# Design review of a minibinder against a phage gp6-like head-tail connector protein

The target was a phage gp6-like head-tail connector protein.

Target sequence: MTLVDLPTALAHLRIDAGEEDALVTLYLGAAEASAVEFLNRNVYVDQAALEAADEPPETLPMVANAAVQAAILLILGHLYANREEVAPGTMTKVPFGAHALLQPYRIGLGV

Starting binder sequence: SEEYVIEMKEKILELAEEYVEDEEIKELAKDFLEEERSEENIRTLLVIFIDYVEYGYSEDQLLTLVKVVVNN

In silico complex, binder last:
Amino acid sequence: MTLVDLPTALAHLRIDAGEEDALVTLYLGAAEASAVEFLNRNVYVDQAALEAADEPPETLPMVANAAVQAAILLILGHLYANREEVAPGTMTKVPFGAHALLQPYRIGLGV
Amino acid sequence: SEEYVIEMKEKILELAEEYVEDEEIKELAKDFLEEERSEENIRTLLVIFIDYVEYGYSEDQLLTLVKVVVNN
């Protein structure tokens, strides 16, 4: 929800603020959840939030760096583009371009 | 390595000149690469340009992604 701000998401989709803010917020939350699930770790908007969470160090929490934010925007673009024409079952959790951005930070990848 | 970083920077500028029309995007990339930046952010920017070339999304979308990187 809070890893990428709404104005940035709207700019990425080429949508003016106003009428679609609630819908874009919903898809942004889904995009953030998808990225976080792929990473298999807790992700925080900034260092202060990470420190405040006081996570056990073995969980390897992280801040949403530029790669994570860019991946969220790519996922958002995919979800938004397909909102009317594609049933959920035809969508991958992480589009290929976002995969390349997220992969270096993923935990638990065996192969 | 310093050689790998140099190669990534050269490739970013090559892709921007060949595939991007928007001068703002080109200037942002150039300015970003002239400063001291982490290897991770340079790699992220390269992946963004490679993805742009492959998938052809709009230059407005590319601008947003580039801004995310250069402002980090």
């Amino acid at each position: 929800m809070t890893l990428v701000d709404l104005p940035t998401a709207l700019a990425h989709l080429r949508i003016d603020a106003g009428e679609e803010d609630a819908l874009v917020t919903l898809y942004l939350g889904a995009a953030e959840a998808s990225a976080v699930e792929f990473l298999n770790r807790n992700v925080y908007v900034d260092q202060a939030a990470l420190e405040a969470a006081d996570e056990p160090p073995e969980t390897l929490p992280m801040v949403a760096n530029a790669a994570v934010q860019a991946a969220i925007l790519l996922i958002l673009g995919h979800l938004y583009a397909n909102r009317e024409e594609v049933a959920p079952g035809t969508m991958t959790k992480v589009p290929f371009g976002a995969h390349a951005l997220l992969q270096p930070y993923r935990i638990g990848l065996g192969v | 390595s310093e050689e790998y970083v140099i190669e990534m920077k050269e490739k970013i500028l090559e892709l921007a000149e060949e595939y991007v029309e928007d001068e703002e995007i080109k200037e942002l990339a150039k300015d970003f690469l002239e400063e001291e930046r982490s290897e991770e952010n340079i790699r992220t920017l390269l992946v963004i340009f490679i993805d742009y070339v492959e998938y052809g999304y709009s230059e407005d979308q590319l601008l947003t992604l580039v801004k995310v990187v250069v402002n980090n």

The structures and binding effects described here, however plausible, were all computed rather than measured.

1. The first mutant of the binder was Y55Q/L65V. Y55 had rested against target F96, and L65 against target H12, A70, L73 and L74. The pair was predicted to be tolerated, without gain, so the starting design remained the parent. Q55 only grazed the target's F96, while V65 kept its A70 and L73, suggesting that a smaller branched hydrocarbon could still cover enough of this patch.

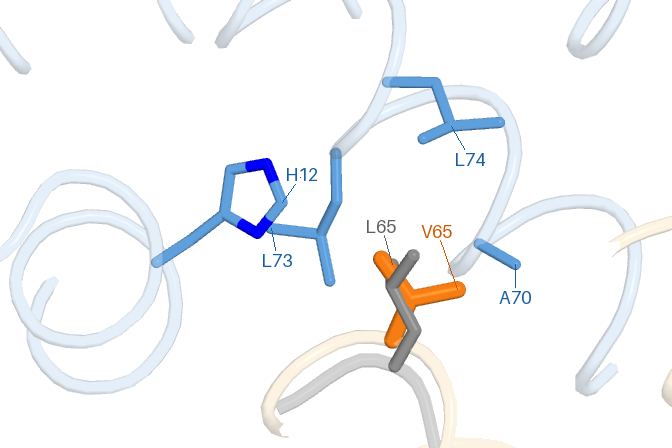
L65V beside target H12, A70, L73 and L74, with the old side chain gray, the new one orange and target residues blue. These views use one predicted model apiece and draw its polar contacts as dashes; the text goes by what most predictions agree on, which may be fewer bonds.

2. T44S/Q61L changed the residues that had met target A67 and H12, respectively. It was predicted to be severely damaging, and the binder could not be placed reliably. Losing the threonine methyl or the glutamine amide may have mattered, but the two effects were not separated.

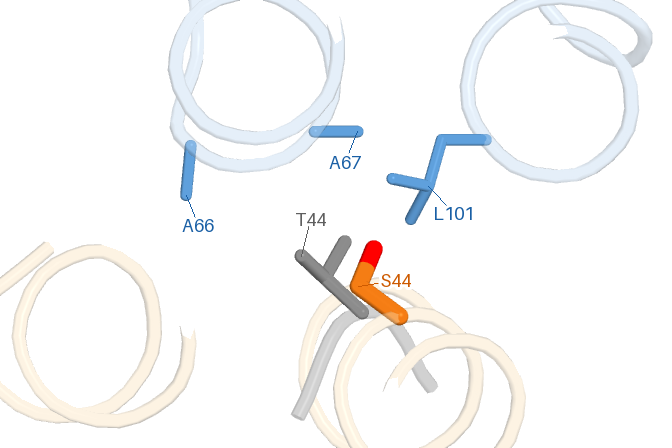
T44S beside target A66, A67 and L101.

3. Y57I replaced a binder loop tyrosine that had leaned on target L74. The edit was predicted to be advantageous, and this mutant became the parent. I57 touched the same leucine, so a compact aliphatic side chain probably fitted there better than a large phenol ring.

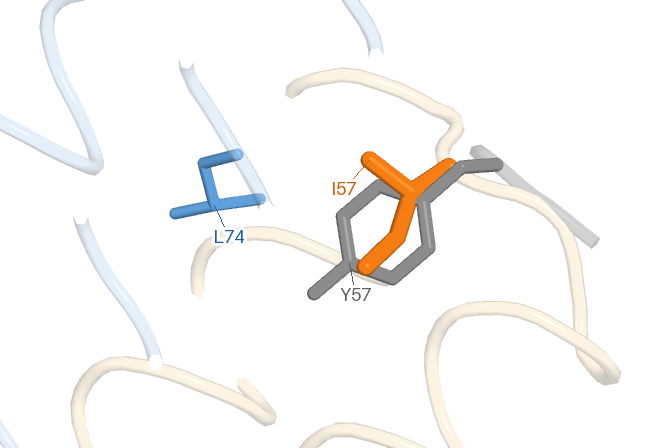
Y57I beside target L74.

4. In E40M/L65F/N72R, the old E40 had hydrogen-bonded to target Y105, L65 had covered the patch around target A70, and N72 had touched target A66. Heavy damage was predicted, with no dependable bound arrangement. A lost hydrogen bond and crowding by the larger side chains were both possible causes.

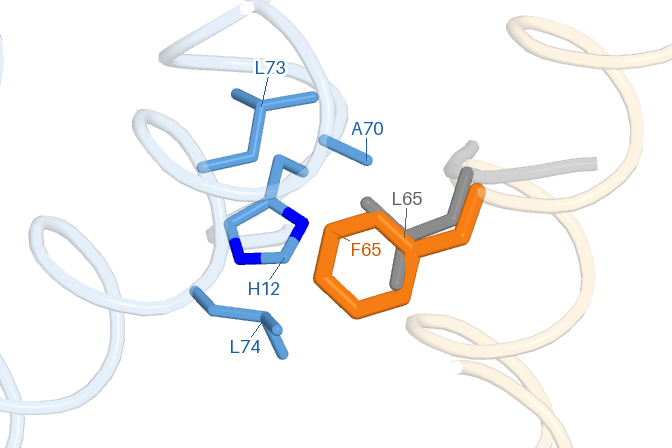
L65F beside target H12, A70, L73 and L74.

5. I57V/L65A shortened two residues that had shared target L74, with L65 also reaching target H12, A70 and L73. This was predicted to be strongly damaging. No trustworthy complex emerged, perhaps because too little hydrocarbon remained to cover the target's leucines.

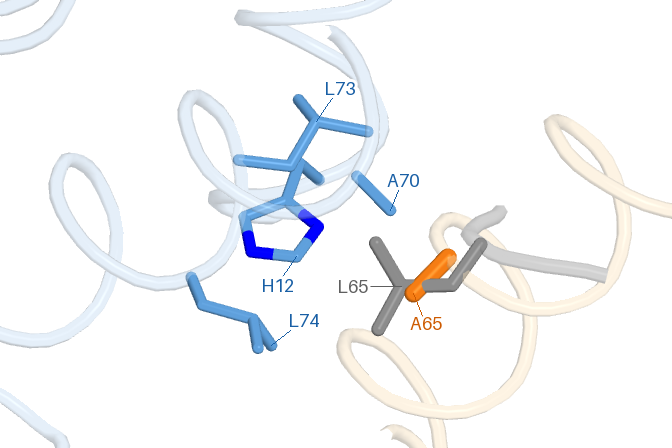
L65A beside target H12, A70, L73 and L74.

6. E40Q/D51E edited the binder's third helix, where E40 had hydrogen-bonded to target Y105 and D51 had lain over target G97. Predicted to be advantageous, the pair was carried forward. Q40 kept the hydrogen bond and E51 reached target L74, while binder V47 gained target G97 and binder V68 lost target A66. Either longer reach at 51 or loss of charge at 40 could have helped.

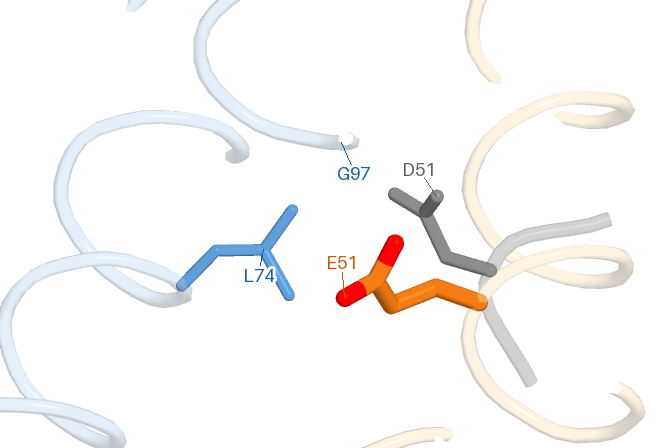
D51E beside target L74 and G97.

7. Q40L/E51L/D60E altered the hydrogen-bond partner of target Y105, a contact with target L74 and a salt bridge to target R14. The mutant was predicted to be severely damaging and had no reliable placement. The leucines may have removed useful polar groups, though the longer acid at 60 could also have contributed.

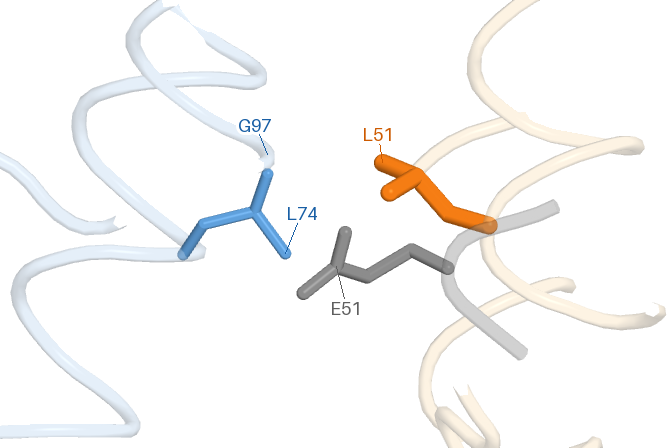
E51L beside target L74 and G97.

8. Next came I48L/D60E, at residues that had touched target A70 and paired with the charge of target R14. The prediction was that it was damaging. Both residues still touched their partners, but the salt bridge disappeared, as did the hydrogen bond from Q40 to target Y105 and the contact of E51 with target L74. Even these conservative changes in shape apparently disturbed how the binder sat.

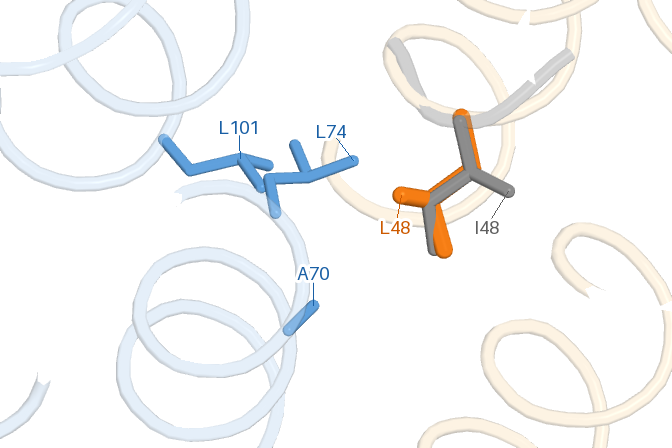
I48L beside target A70, L74 and L101.

9. Q40I/N72I replaced two amides, one hydrogen-bonded to target Y105 and the other against target A66. It was predicted to be damaging. I40 still touched the tyrosine but could not hydrogen-bond to it, and I72 found no lasting partner. The added hydrocarbon seemed to offer nothing in return for those losses.

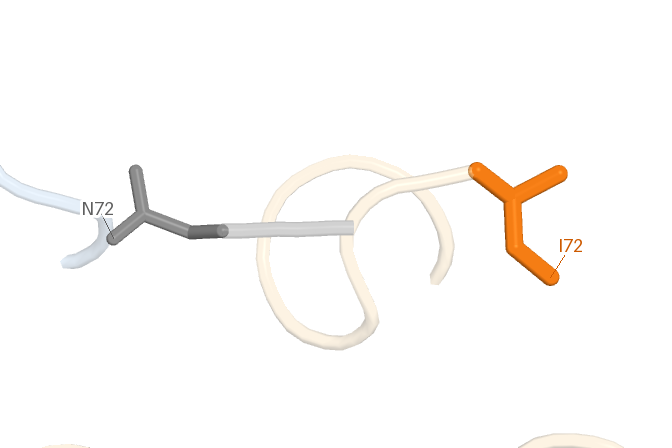
N72I, with the old binder laid onto the new pose and no target residue near enough to draw.

10. Before Q40N/R43K/T44V, Q40 had hydrogen-bonded to target Y105 and R43 to the backbone of target A100, while T44 had met target A67 and L101. The combination was predicted to be damaging. N40 kept its bond but lost its packing, K43 left the target, and V44 kept both partners. Binder N72 gained a hydrogen bond to target Q69, and binder I48 lost target A70. Shorter reach at 40 and 43 was a plausible cause.

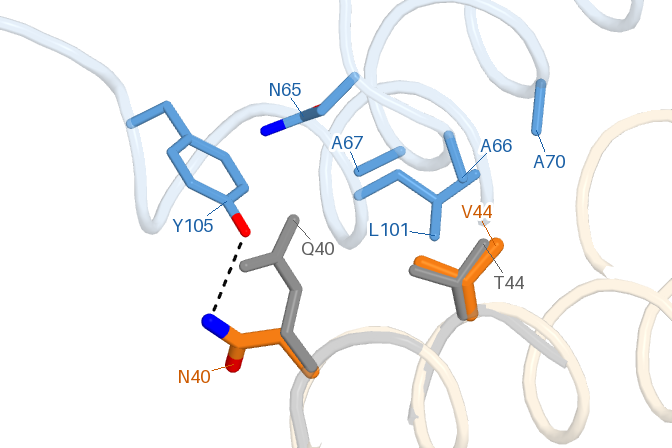
T44V and Q40N beside target N65, A66, A67, A70, L101 and Y105.

11. Q40E/V47F/E51Y changed the residues facing target Y105, the target's G97 and L101, and target L74, respectively. This mutant was predicted to be damaging. F47 added target A100, Y51 added target G97, and contacts with target A66 grew. However, the hydrogen bonds to target Y105 and A100 vanished, and binder T44 and I48 lost target L101 and A70. The rings may have pushed the helix out of its close fit.

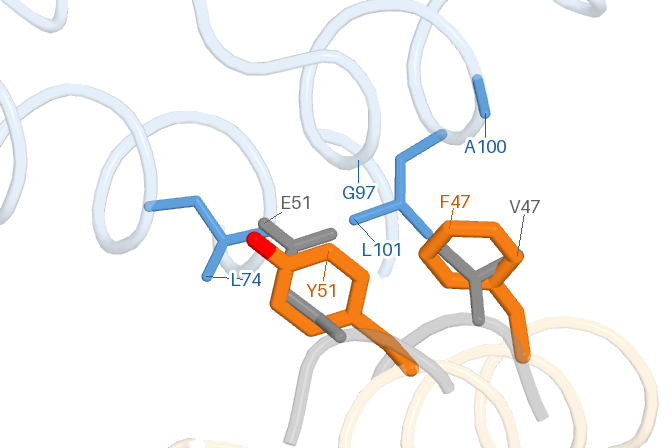
V47F and E51Y beside target L74, G97, A100 and L101.

12. In Q61I/V69F, the old Q61 had lain against target H12, and V69 had only brushed target A66. The edits were predicted to be highly damaging, leaving the binding mode unresolved. As in mutant 2, Q61 had become hydrophobic, hinting at a preference for polarity beside the histidine, although the bulk of F69 was another candidate.

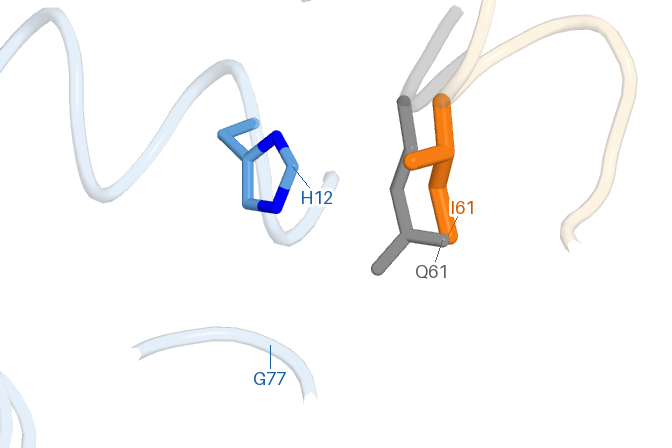
Q61I beside target H12 and G77.

13. N72T changed the binder's terminal residue, which had touched target A66. It was predicted to be tolerated but brought no gain, and the parent kept N72. T72 made the same contact, suggesting that the amide was dispensable.

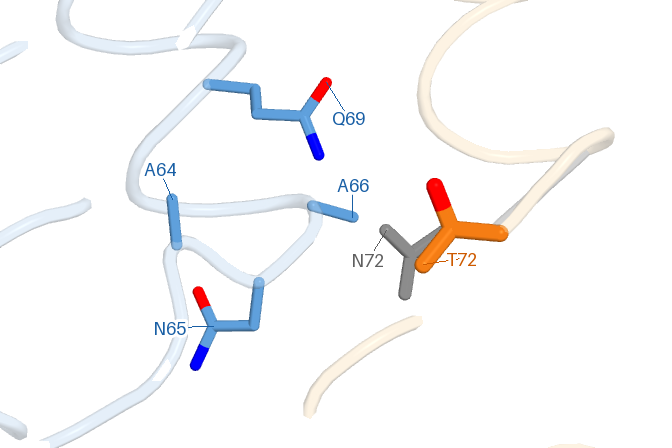
N72T beside target A64, N65, A66 and Q69.

14. Q40E/I57Y/Q61E restored two starting residues and put an acid at 61, at sites contacting target Y105, L74 and H12. Together the edits were predicted to be damaging. Those contacts survived, E40 added a hydrogen bond to target N65, and binder V68 regained target A66. Binder R43, T44 and V47, however, lost their links to target A100, L101 and G97, respectively. Undoing Y57I probably accounted for part of the decline.

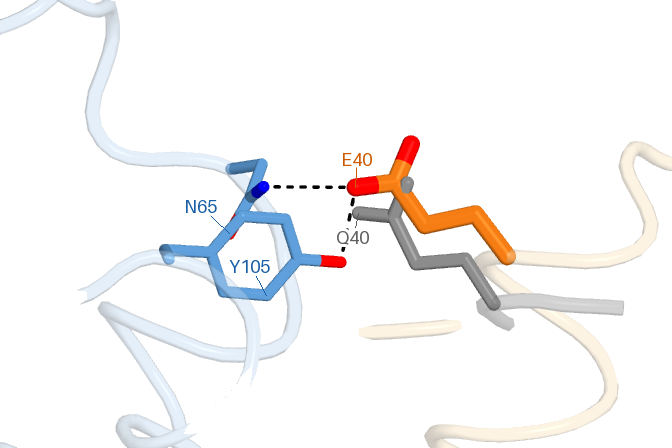
Q40E beside target N65 and Y105.

15. D60E/L65F enlarged the salt-bridge partner of target R14 and the leucine lying among target H12, A70, L73 and L74. Severe damage was predicted, and no credible complex was obtained. Each edit had appeared only in unfavorable mutants, consistent with poor charge geometry or crowding, but neither was tested alone.

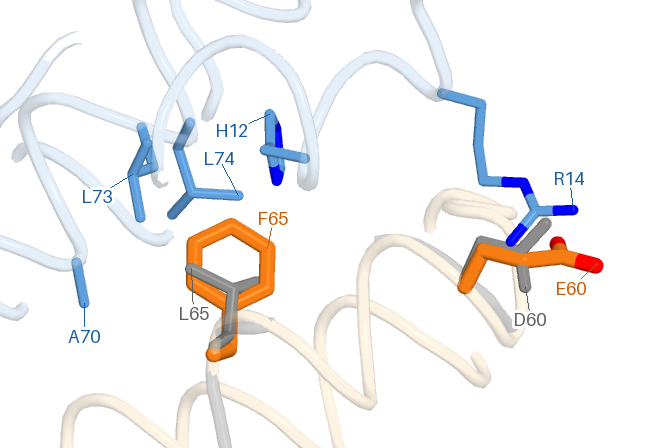
L65F and D60E beside target H12, R14, A70, L73 and L74.

16. T64M lengthened a residue that had rested on target H12. This single edit was predicted to be strongly damaging. M64 kept that contact and added target A11, but the distant hydrogen bond between Q40 and target Y105 was lost. The longer side chain may have shifted the binder, though the contacts hardly explained so large an effect.

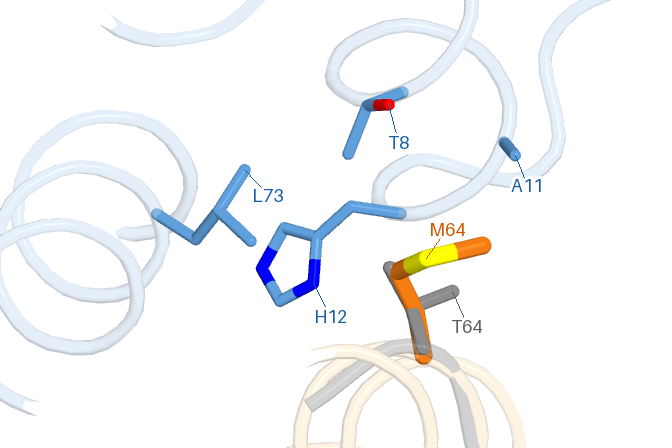
T64M beside target T8, A11, H12 and L73.

17. Y55H/L65K/V68L altered the contacts with target F96, the patch around target A70, and target Q69. It was predicted to be severely damaging, and the binder's position became uncertain. Placing a lysine charge against a largely nonpolar surface seemed the likeliest cause, although the other edits could not be excluded.

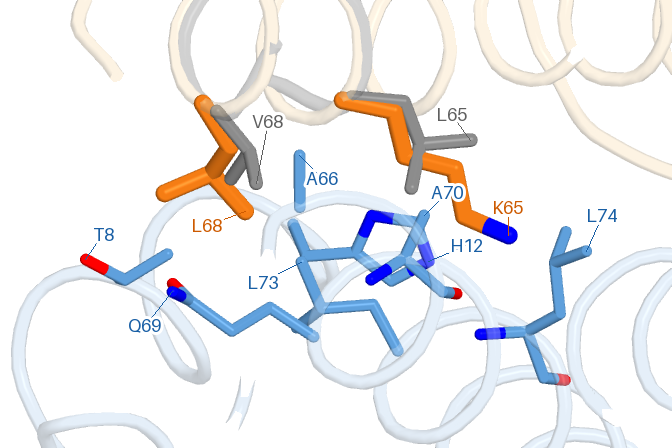
L65K and V68L, laid onto the earlier design's pose, beside target T8, H12, A66, Q69, A70, L73 and L74.

18. K11E/L15M edited the binder's first helix, where neither residue had made lasting contact with the target. The mutant was predicted to be advantageous and became the parent. The new residues made no lasting contact either, so any benefit was presumably indirect, perhaps through the binder's own fold or charge.

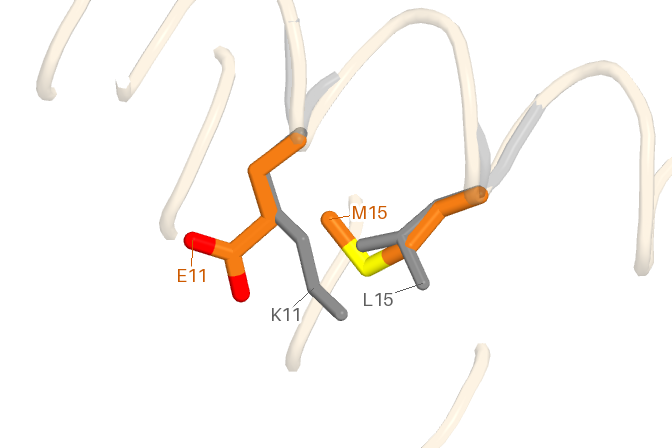
K11E and L15M, with no target residue near enough to draw.

19. In V47I/I50Q/D60Y, the old V47 had touched target G97, A100 and L101, I50 had lacked a steady partner, and D60 had formed the salt bridge to target R14. The set was predicted to be advantageous and was kept. I47 held the same contacts, Q50 stayed off the target, and Y60 lay against the arginine and hydrogen-bonded to it. Fuller packing at 47, a more polar surface at 50 or the tyrosine's fit could each have helped.

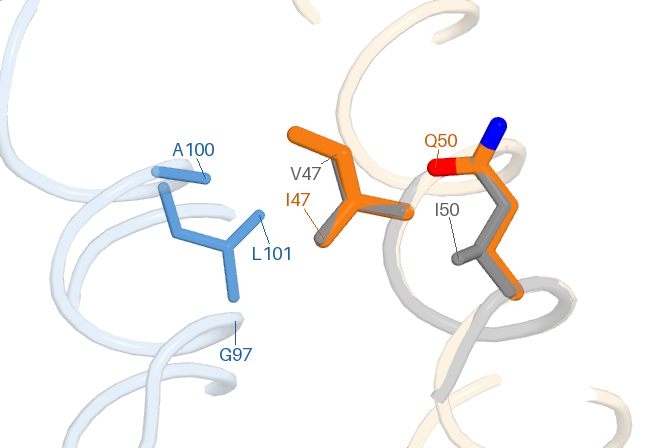
V47I and I50Q with target G97, A100 and L101.

Mutant 19 was the best design overall, carrying K11E/L15M/E40Q/V47I/I50Q/D51E/Y57I/D60Y. It was predicted to be far better than the starting binder, and its interface was modelled with confidence.

Final binder sequence: SEEYVIEMKEEILEMAEEYVEDEEIKELAKDFLEEERSEQNIRTLLIIFQEYVEYGISEYQLLTLVKVVVNN

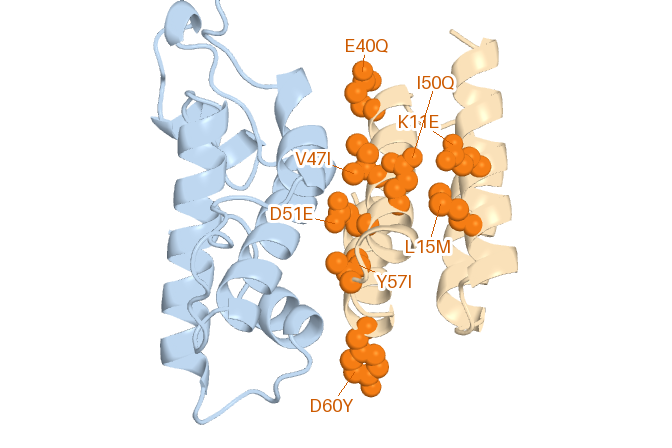
The final complex, with the target pale blue, the binder pale orange and side chains that differ from the start as orange spheres.

The predictions favored moderately sized aliphatic side chains over the target's nonpolar helical surface: binder I47 on target G97, A100 and L101, I48 on target A70, I57 on target L74, and L65 among target H12, A70, L73 and L74. Valine was tolerated at 65, whereas every mutant with alanine, phenylalanine or lysine there fared much worse, always alongside other edits.

Around that core, they favored polar residues. Binder R43 and E51 hydrogen-bonded to the target backbone at A100 and G97, T44 met target A67 and L101, and Q61 and T64 lay against target H12. Aspartate or tyrosine at 60 suited target R14, so a salt bridge appeared optional, while glutamate occurred only in damaging mutants. Q40 was retained, although its contact with target Y105 was not part of the final interface. Binder positions 55 and 72 accepted glutamine and threonine, respectively.

The clearest edit to avoid was T64M. Combined edits also argued, less directly, against hydrophobic residues at binder positions 40 and 61 and aromatic rings at 47 and 51. Added contacts did not improve the predictions when they came at the cost of existing hydrogen bonds.